Q: The target is a cyclophilin TM1367-like domain-containing protein from the TACK group, possibly one domain of it. The binder is a nanobody, numbered straight along its chain rather than by an antibody scheme.
Target sequence: MIVSMYKHLSPLTVLHLSRKMPYETHAIRQRDTIVMPLNIIVGKEKSRSVYKRGDVVYSPQEGAIVVFLKNTTPSRAYNIIGEVEEGLDLLDSIKHAESIKIERIEEN
Starting nanobody: QVQLVESGGGLVQAGGSLRLSCAASGSISSFGYTGWYRQAPGKQRELVAAILRGGSIIYADSVKGRFTLSRDNAKNTVYLQMNSLKPEDTAVYYCNVSDNRLYWGQGTQVTVSS

Here is the predicted structure of the unmutated complex.
């Protein structure tokens, strides 16, 4: 799975996430989201009123990356950090939980 | 480095209860994610319950209503209260923490007899 990050929307969140990579965690299915626990300390940054399937956010409160699998009106504050470029259907196929490694892919 | 110690496993009759503990020591940056997984012989390790940094708890469907996860941040300890145990709950139960890497405990055996 490949995620494209939006450094301009939540720059401190993206910076702190990048400094933690590579990171070993789980991808945990919770209804129409995938939750990936990753502990960084950041405040609220850019949020949206609606998230689309494939949007990737960080929850400062829960300490997790969250991927939306369908369009959702948020019930808590999220920092928008990017979107899934490849592998969203593979991620959506997770029924319970999978162990994962999150790592940065360099771009020119 | 994080060390995890599970305790509280044992043999119990169906319908009975057990309380598992997972005590964490070492340099945990904060008590964020903690999960309980289980593995029965010949099966893959599966998520049972997990608690996130903010206190949200995720349960596997097979244990909802029977198992309760709780956390004591002062003791760096997570508890899994298992009620209404069934023979299919028989497994080795593992505590897991994600803090840059995945850390696993040694496991504690839970055996539920009919």
């Amino acid at each position: 799975m490949i995620v494209s990050m939006y450094k301009h929307l939540s720059p401190l969140t993206v910076l702190h996430l990048s400094r933690k990579m590579p990171y070993e965690t789980h991808a945990i299915r919770q209804r129409d989201t995938i939750v990936m626990p990753l502990n960084i300390i950041v405040g609220k940054e850019k949020s949206r009123s609606v998230y689309k399937r494939g949007d990737v956010v960080y929850s400062p409160q829960e300490g997790a990356i969250v991927v939306f699998l369908k369009n959702t009106t948020p019930s808590r504050a999220y920092n928008i950090i990017g979107e899934v470029e490849e592998g969203l259907d593979l991620l959506d196929s997770i029924k319970h939980a999978e162990s994962i490694k999150i790592e940065r892919i360099e771009e020119n | 480095q994080v060390q995890l110690v599970e305790s509280g496993g044992g043999l119990v009759q169906a319908g009975g209860s057990l309380r598992l503990s997972c005590a964490a020591s070492g340099s945990i940056s904060s008590f964020g994610y903690t999960g309980w997984y289980r593995q029965a012989p010949g099966k893959q390790r599966e998520l049972v319950a997990a608690i996130l940094r903010g206190g949200s708890i995720i349960y596997a469907d097979s244990v909802k209503g029977r198992f309760t996860l709780s956390r004591d941040n002062a003791k760096n300890t997570v508890y899994l209260q298992m009620n209404s145990l069934k023979p299919e709950d028989t497994a080795v139960y593992y505590c897991n923490v994600s803090d840059n890497r995945l850390y696993w405990g040694q496991g504690t055996q839970v055996t539920v007899s009919s």
Where do they meet?

A: Mostly on target strands, around Y23 to I28, V35, P37 and A97, and on loop residues such as N39 and Q61 to E62. The surface mixes greasy patches (I28, P37), exposed backbone near E24 and acidic side chains (E24, E62). In the starting model, CDR1 and CDR2 cover I28, P37, N39 and E62, while CDR3 runs along Y23 to H26. The structures are predicted, and whether a candidate counts as a better or worse binder is judged from scores of those modelled interfaces, not from any experiment.

Q: Take Y33F+S56T+D99N first. What do the old residues do?

A: Y33, in CDR1, lies against the target's H26, I28 and P37. S56, in CDR2, hydrogen-bonds E62 through both backbone and side chain, and D99, in CDR3, only grazes Y23. With the three mutations, predicted affinity rises, so F33, T56 and N99 enter the running best. F33 keeps all of the tyrosine's contacts, T56 makes only light contact with E62, and N99 gains a hydrogen bond to N39. A neutral amide may suit N39 better than an acid does, though the three effects can't be separated.

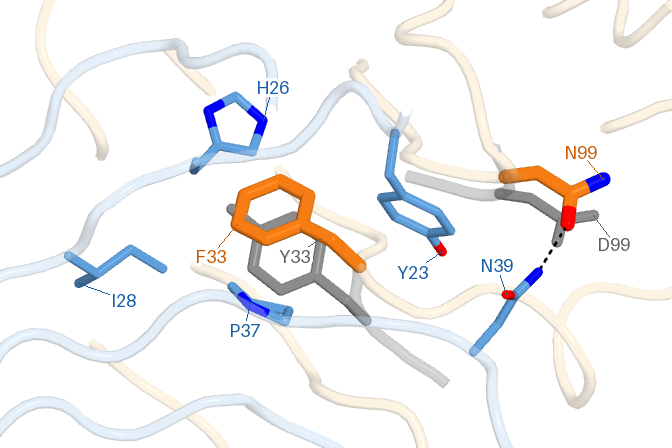
Y33F and D99N near target residues Y23, H26, I28, P37 and N39, with old side chains gray, new ones orange and the target's blue. These views use one predicted model apiece and draw its polar contacts as dashes; the description keeps to bonds found in a majority of the models.

Q: Next, R53K+S98G+L102M?

A: R53, in CDR2, rests on the target's N39 and I41. In CDR3, the S98 side chain hydrogen-bonds the backbone of E24 and the residue sits against T25, while L102 bonds E24 through its own backbone and covers E24, T25 and H26. Predicted affinity falls sharply, and the running best is unchanged. K53 still lies on N39, but G98 has no lasting contact and M102 touches the target only lightly. Glycine has no side chain to replace the serine's hydrogen bond, which probably contributes.

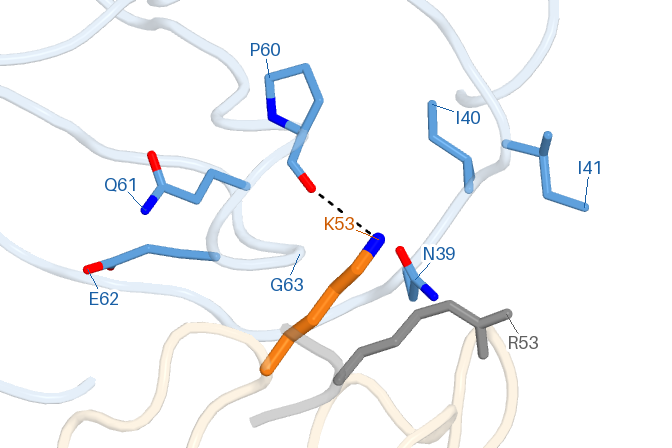
R53K near target residues N39, I41, E62 and G63.

Q: And I58L+N99Q+N100G?

A: I58, in CDR2, sits on the target's I28 and Q30. N99 hydrogen-bonds N39. The N100 side chain bonds the backbone of K20 and lies against Y23, while its backbone pairs with that of E24. This candidate comes out behind in the prediction and is not kept. L58 reproduces the isoleucine's contacts, Q99 merely grazes N39, and G100 retains only the backbone pairing. The likely cost is the lost side-chain contacts at 99 and 100, which the model can't tell apart.

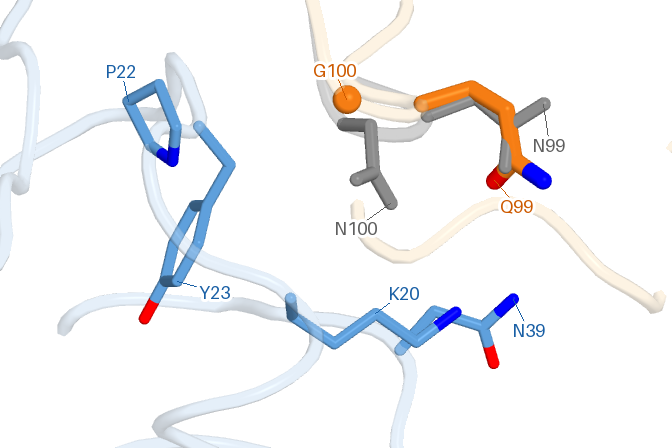
N99Q and N100G near target residues K20, P22, Y23 and N39.

Q: What about S30D+L102I?

A: S30, in CDR1, has only slight contact with the target's N39, and L102 has the E24, T25 and H26 contacts already described. The pair lands far behind the running best, which stands. D30 gains a backbone hydrogen bond to N39. I102 keeps its backbone bond to E24 but no longer covers H26, and nearby S98 loses its contacts with E24 and T25. Isoleucine's different shape may fit less well than leucine's here, but S30D came along too.

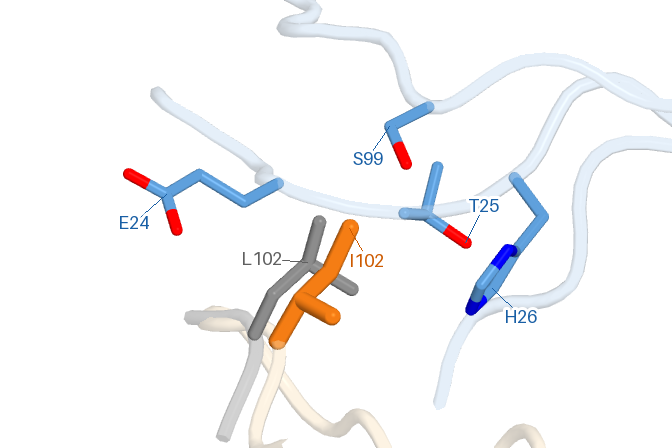
L102I near target residues E24, T25, H26 and S99.

Q: Then G32P+R101E?

A: G32, in CDR1, lightly meets the target's P37, L38 and N39, and R101, in CDR3, lies along E24. Predicted affinity drops steeply, so neither mutation is carried forward. P32 actually covers P37, L38 and N39 more fully, and E101 still sits on E24, but the N99 hydrogen bond to N39 disappears. An acid beside the target's E24 probably repels it, although proline's share is unknown.

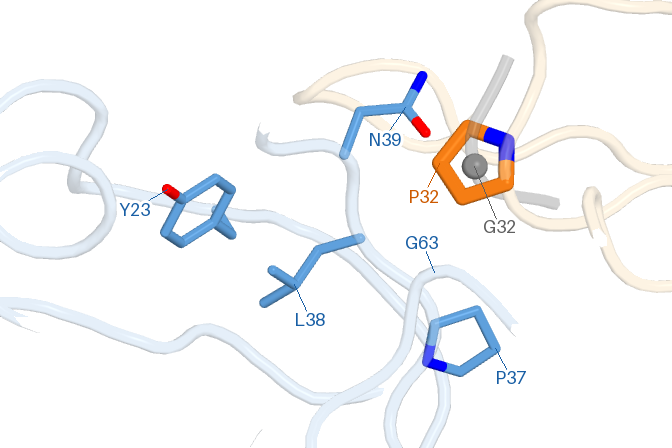
G32P near target residues Y23, P37, L38, N39 and G63.

Q: R53L+N100K?

A: R53 rests on the target's N39 and I41. N100 reaches the backbone of K20, lies on Y23 and pairs with E24 through its backbone. The candidate comes out ahead in the prediction, and L53 and K100 join the running best. L53 covers N39 and G63. K100 keeps the old contacts and adds a side-chain hydrogen bond to the backbone of P22, and S30 now bonds N39 through its backbone. Lysine's longer reach may help, but L53 could matter as much.

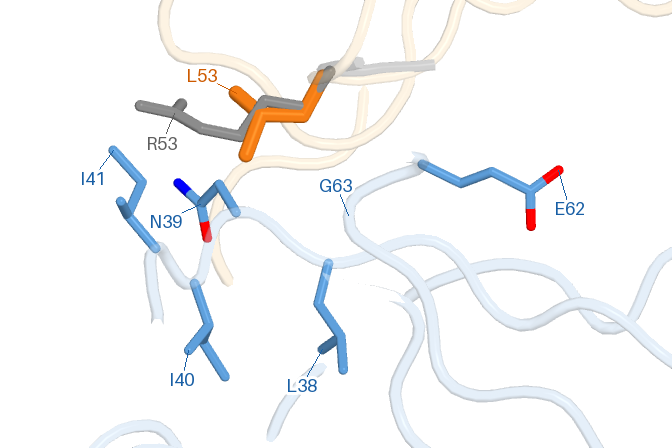
R53L near target residues L38, N39, I41, E62 and G63.

Q: G32Y+F33K+K100N?

A: G32 brushes the target's Y23, P37, L38 and N39. F33 sits on H26, I28 and P37, and K100 holds K20, P22, Y23 and E24. Predicted affinity collapses, and the running best stays put. The model can't settle on a placement, so there are no new contacts to read. One plausible reason is a charged lysine replacing an aromatic ring against I28 and P37; N100 is less suspect, having served in an earlier running best.

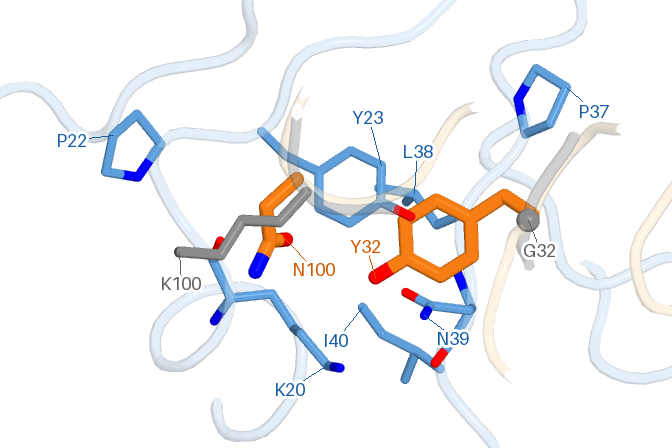
G32Y and K100N, laid onto the earlier design's pose, near target residues K20, P22, Y23, P37, L38 and N39.

Q: L52F+L53I+L102H?

A: L52, in CDR2, lies on the target's P37, L53 covers N39 and G63, and L102 covers E24, T25 and H26. The result is far behind in the prediction, and nothing is kept. Again no dependable placement emerges. Histidine is more polar than the leucine it replaces at 102, which may hurt, but the contacts can't show which mutation is responsible.

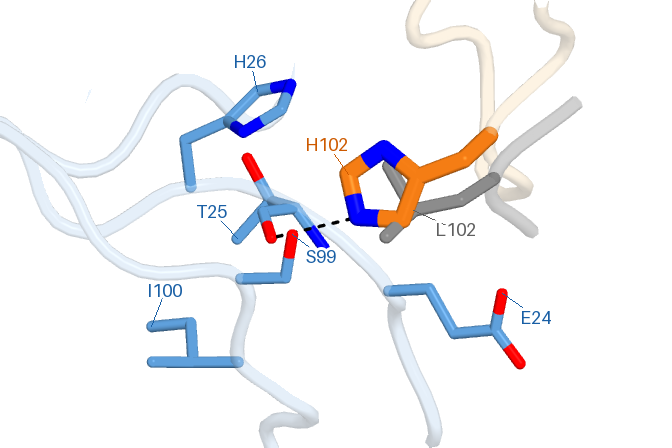
L102H near target residues E24, T25, H26, S99 and I100.

Q: G32W+L52R+G54T?

A: G32 has light contacts with the target's Y23, P37, L38 and N39. L52 lies on P37, and G54, in CDR2, pairs backbone to backbone with E62. Despite some new contacts, predicted affinity falls heavily and the running best holds. W32 spreads over the residues G32 only brushed, R52 forms a salt bridge with E62, and T54 leans on E62 without the backbone pairing. Meanwhile F33 loses P37 and L47 loses I28. The added bulk may disturb that greasy packing.

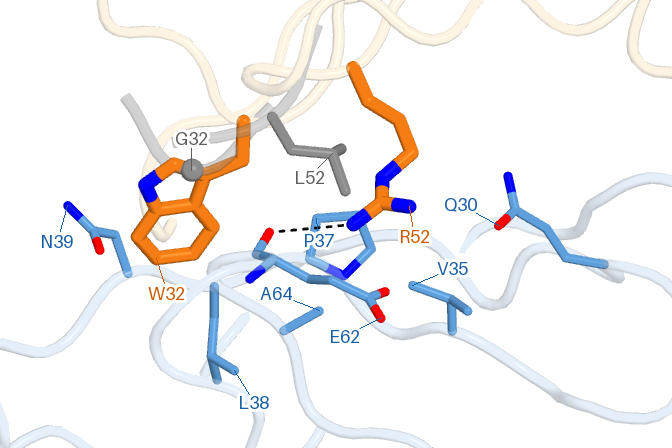
G32W and L52R near target residues Q30, V35, P37, L38, N39 and E62.

Q: L52I+S98H?

A: L52 rests on the target's P37. S98 hydrogen-bonds the backbone of E24 with its side chain and sits against T25. This one trails the running best by a wide margin and is dropped. The modelled complex is too uncertain to give new contacts. Histidine is much larger than serine and may not fit so close to the target, though L52I is not cleared.

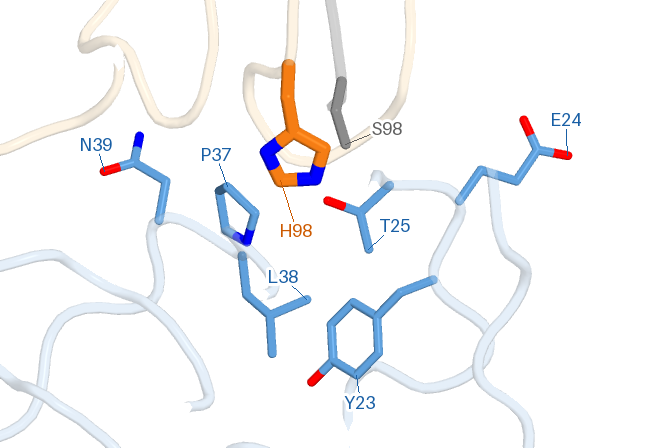
S98H near target residues Y23, E24, T25 and P37.

Q: L52N+G54M?

A: L52 covers the target's P37, and G54 pairs with the backbone of E62. Predicted affinity plunges, leaving the running best as it was. No reliable pose is found here either. Polar asparagine is a poor substitute for leucine against proline, which may explain part of the drop; methionine's part stays open.

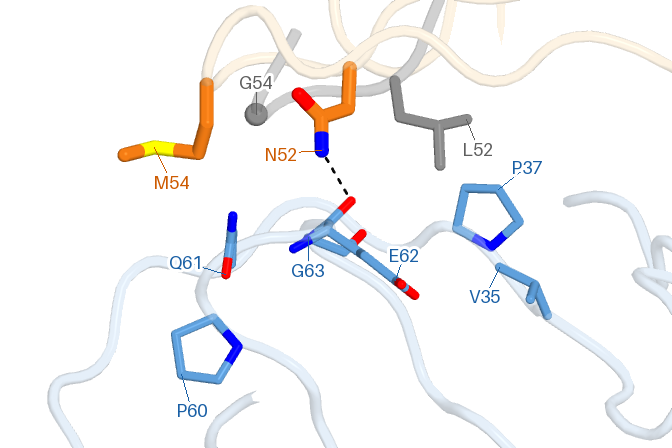
L52N and G54M near target residues V35, P37, Q61, E62 and G63.

Q: G32A+L53I+G54L?

A: G32 grazes the target's Y23, P37, L38 and N39. L53 sits on N39 and G63, and G54 makes its backbone pairing with E62. Predicted affinity rises, and A32, I53 and L54 become part of the running best. A32 now rests firmly on all four residues its predecessor brushed. I53 keeps N39 but not G63, and L54 trades the backbone pairing for contact with I41, Q61 and E62. Extra nonpolar surface at 32 and 54 is the likely gain, with no way to divide the credit.

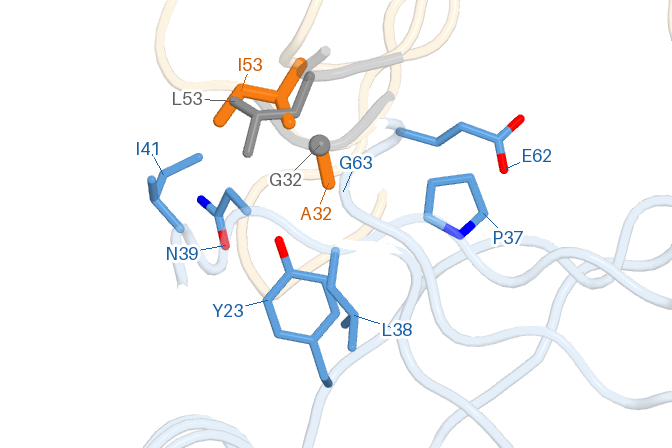
G32A and L53I near target residues Y23, P37, L38, N39 and G63.

Q: A32V+L54S+N99L?

A: A32 covers the target's Y23, P37, L38 and N39, L54 covers I41, Q61 and E62, and N99 hydrogen-bonds N39. The candidate comes out far behind, and all three mutations are left out. V32 loses Y23, S54 is reduced to faint contact with Q61 and E62, and L99 bonds Y23 only through its backbone. Leucine's side chain can't replace the amide's hydrogen bond to N39, a probable part of the loss.

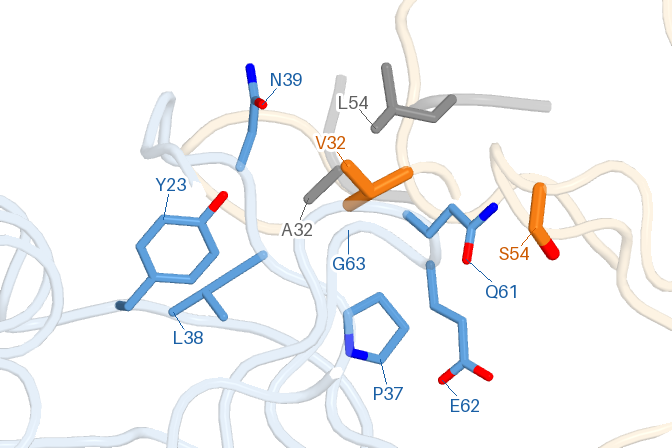
A32V and L54S near target residues Y23, P37, L38, N39, Q61 and E62.

Q: I53R+T56R?

A: I53 lies on the target's N39, and T56 lightly touches E62. Predicted affinity falls, though not drastically, and the running best remains. R53 still rests on N39. R56 gains a salt bridge with E62 and a hydrogen bond to Q30, but neighboring L54 loses I41 and E62. The new charge pairing may not repay that lost packing.

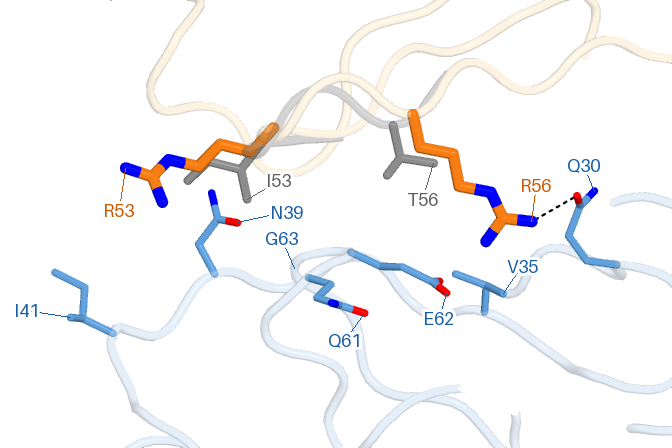
I53R and T56R near target residues Q30, N39, I41, Q61 and E62.

Q: F33R+L54R+L102D?

A: F33 sits on the target's H26, I28 and P37, L54 on I41, Q61 and E62, and L102 on E24, T25 and H26. The prediction puts this candidate far below the running best, which is retained. The model offers no trustworthy placement. Swapping three nonpolar side chains for charged ones probably strips out much of the greasy contact, but no single swap can be blamed.

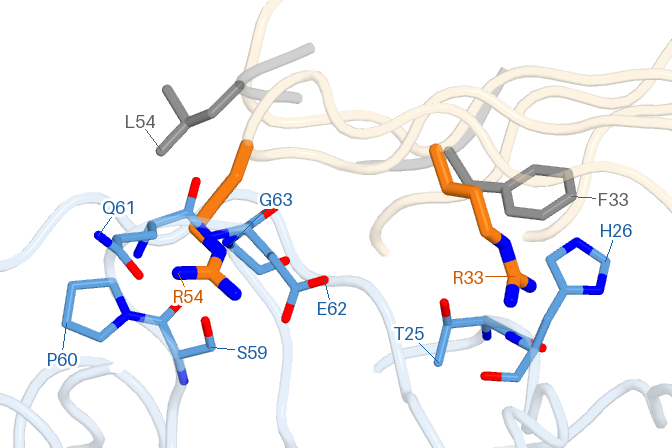
F33R and L54R, laid onto the earlier design's pose, near target residues T25, H26, Q61, E62 and G63.

Q: L52F+I58L+K100G?

A: L52 touches the target's P37, I58 covers I28 and Q30, and K100 holds K20, P22, Y23 and E24. Predicted affinity is essentially level, so the running best is not replaced. F52 spreads over I28, V35, P37 and A64, L58 matches I58, and G100 keeps only its backbone pairing with E24. The larger aromatic surface may offset what the lysine gave.

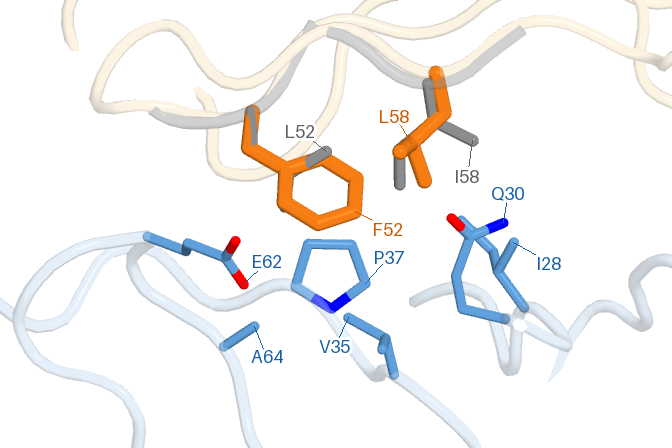
L52F and I58L near target residues I28, Q30, V35, P37 and A64.

Q: F31L+F33Y+S98T?

A: F31, in CDR1, just reaches the target's N39, F33 covers H26, I28 and P37, and S98 holds E24 and T25. Predicted affinity drops a long way, and none of the three is adopted. L31 has no steady contact, Y33 matches F33's contacts, and T98 is left with weak touches. Threonine's extra bulk may upset the snug serine site, though F31L can't be excluded.

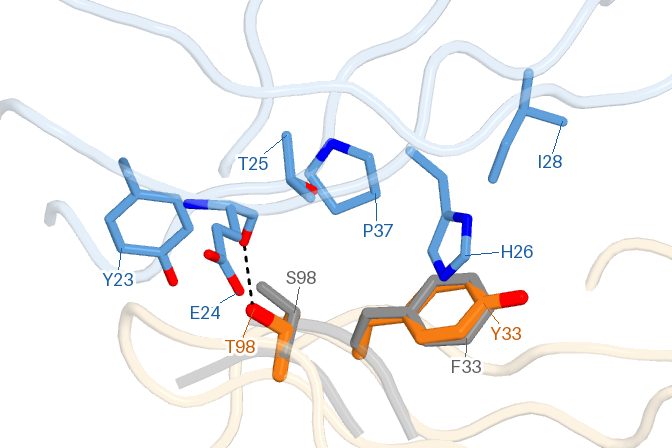
F33Y and S98T near target residues Y23, E24, T25, H26, I28 and P37.

Q: Which design finishes on top?

A: The one formed by G32A+L53I+G54L. Relative to the start it carries G32A, Y33F, R53I, G54L, S56T, D99N and N100K, and its predicted affinity is far higher.
Final nanobody: QVQLVESGGGLVQAGGSLRLSCAASGSISSFAFTGWYRQAPGKQRELVAAILILGTIIYADSVKGRFTLSRDNAKNTVYLQMNSLKPEDTAVYYCNVSNKRLYWGQGTQVTVSS

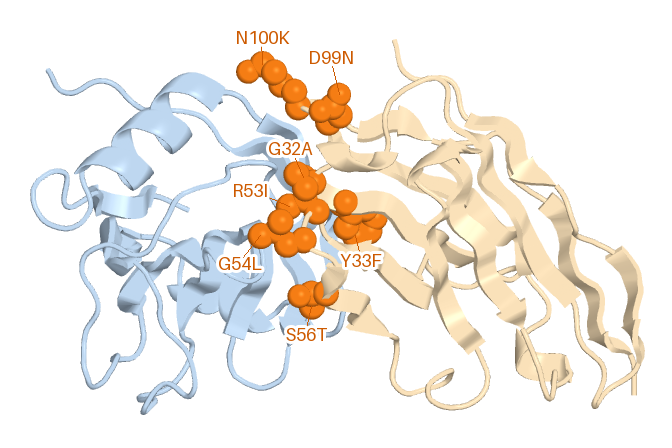
The whole final complex, with the target pale blue, the binder pale orange and the side chains that differ from the start shown as orange spheres.

Q: So what does this target want from a binder?

A: The predictions favor an aromatic residue at 33 against H26, I28 and P37; phenylalanine and tyrosine make the same contacts, while candidates with lysine or arginine there collapse. They favor leucine at 102, since every candidate replacing it falls sharply, and serine at 98, where glycine, histidine and threonine all accompany steep drops. Asparagine suits 99, facing N39; glutamine and leucine do worse. At 100, lysine is a good choice, but glycine can break even in the right company.

Position 32 seems to want something small: alanine is in the best design, while proline, tyrosine, tryptophan and valine all appear in poor ones. Nonpolar side chains look best at 52, 53 and 54, though phenylalanine at 52 has mixed results. Isoleucine and leucine look interchangeable at 58. Avoid an acid at 101, beside E24, and don't assume that a new salt bridge to E62 pays for lost packing. Most mutations came in groups, so these are leanings for each position, not isolated effects.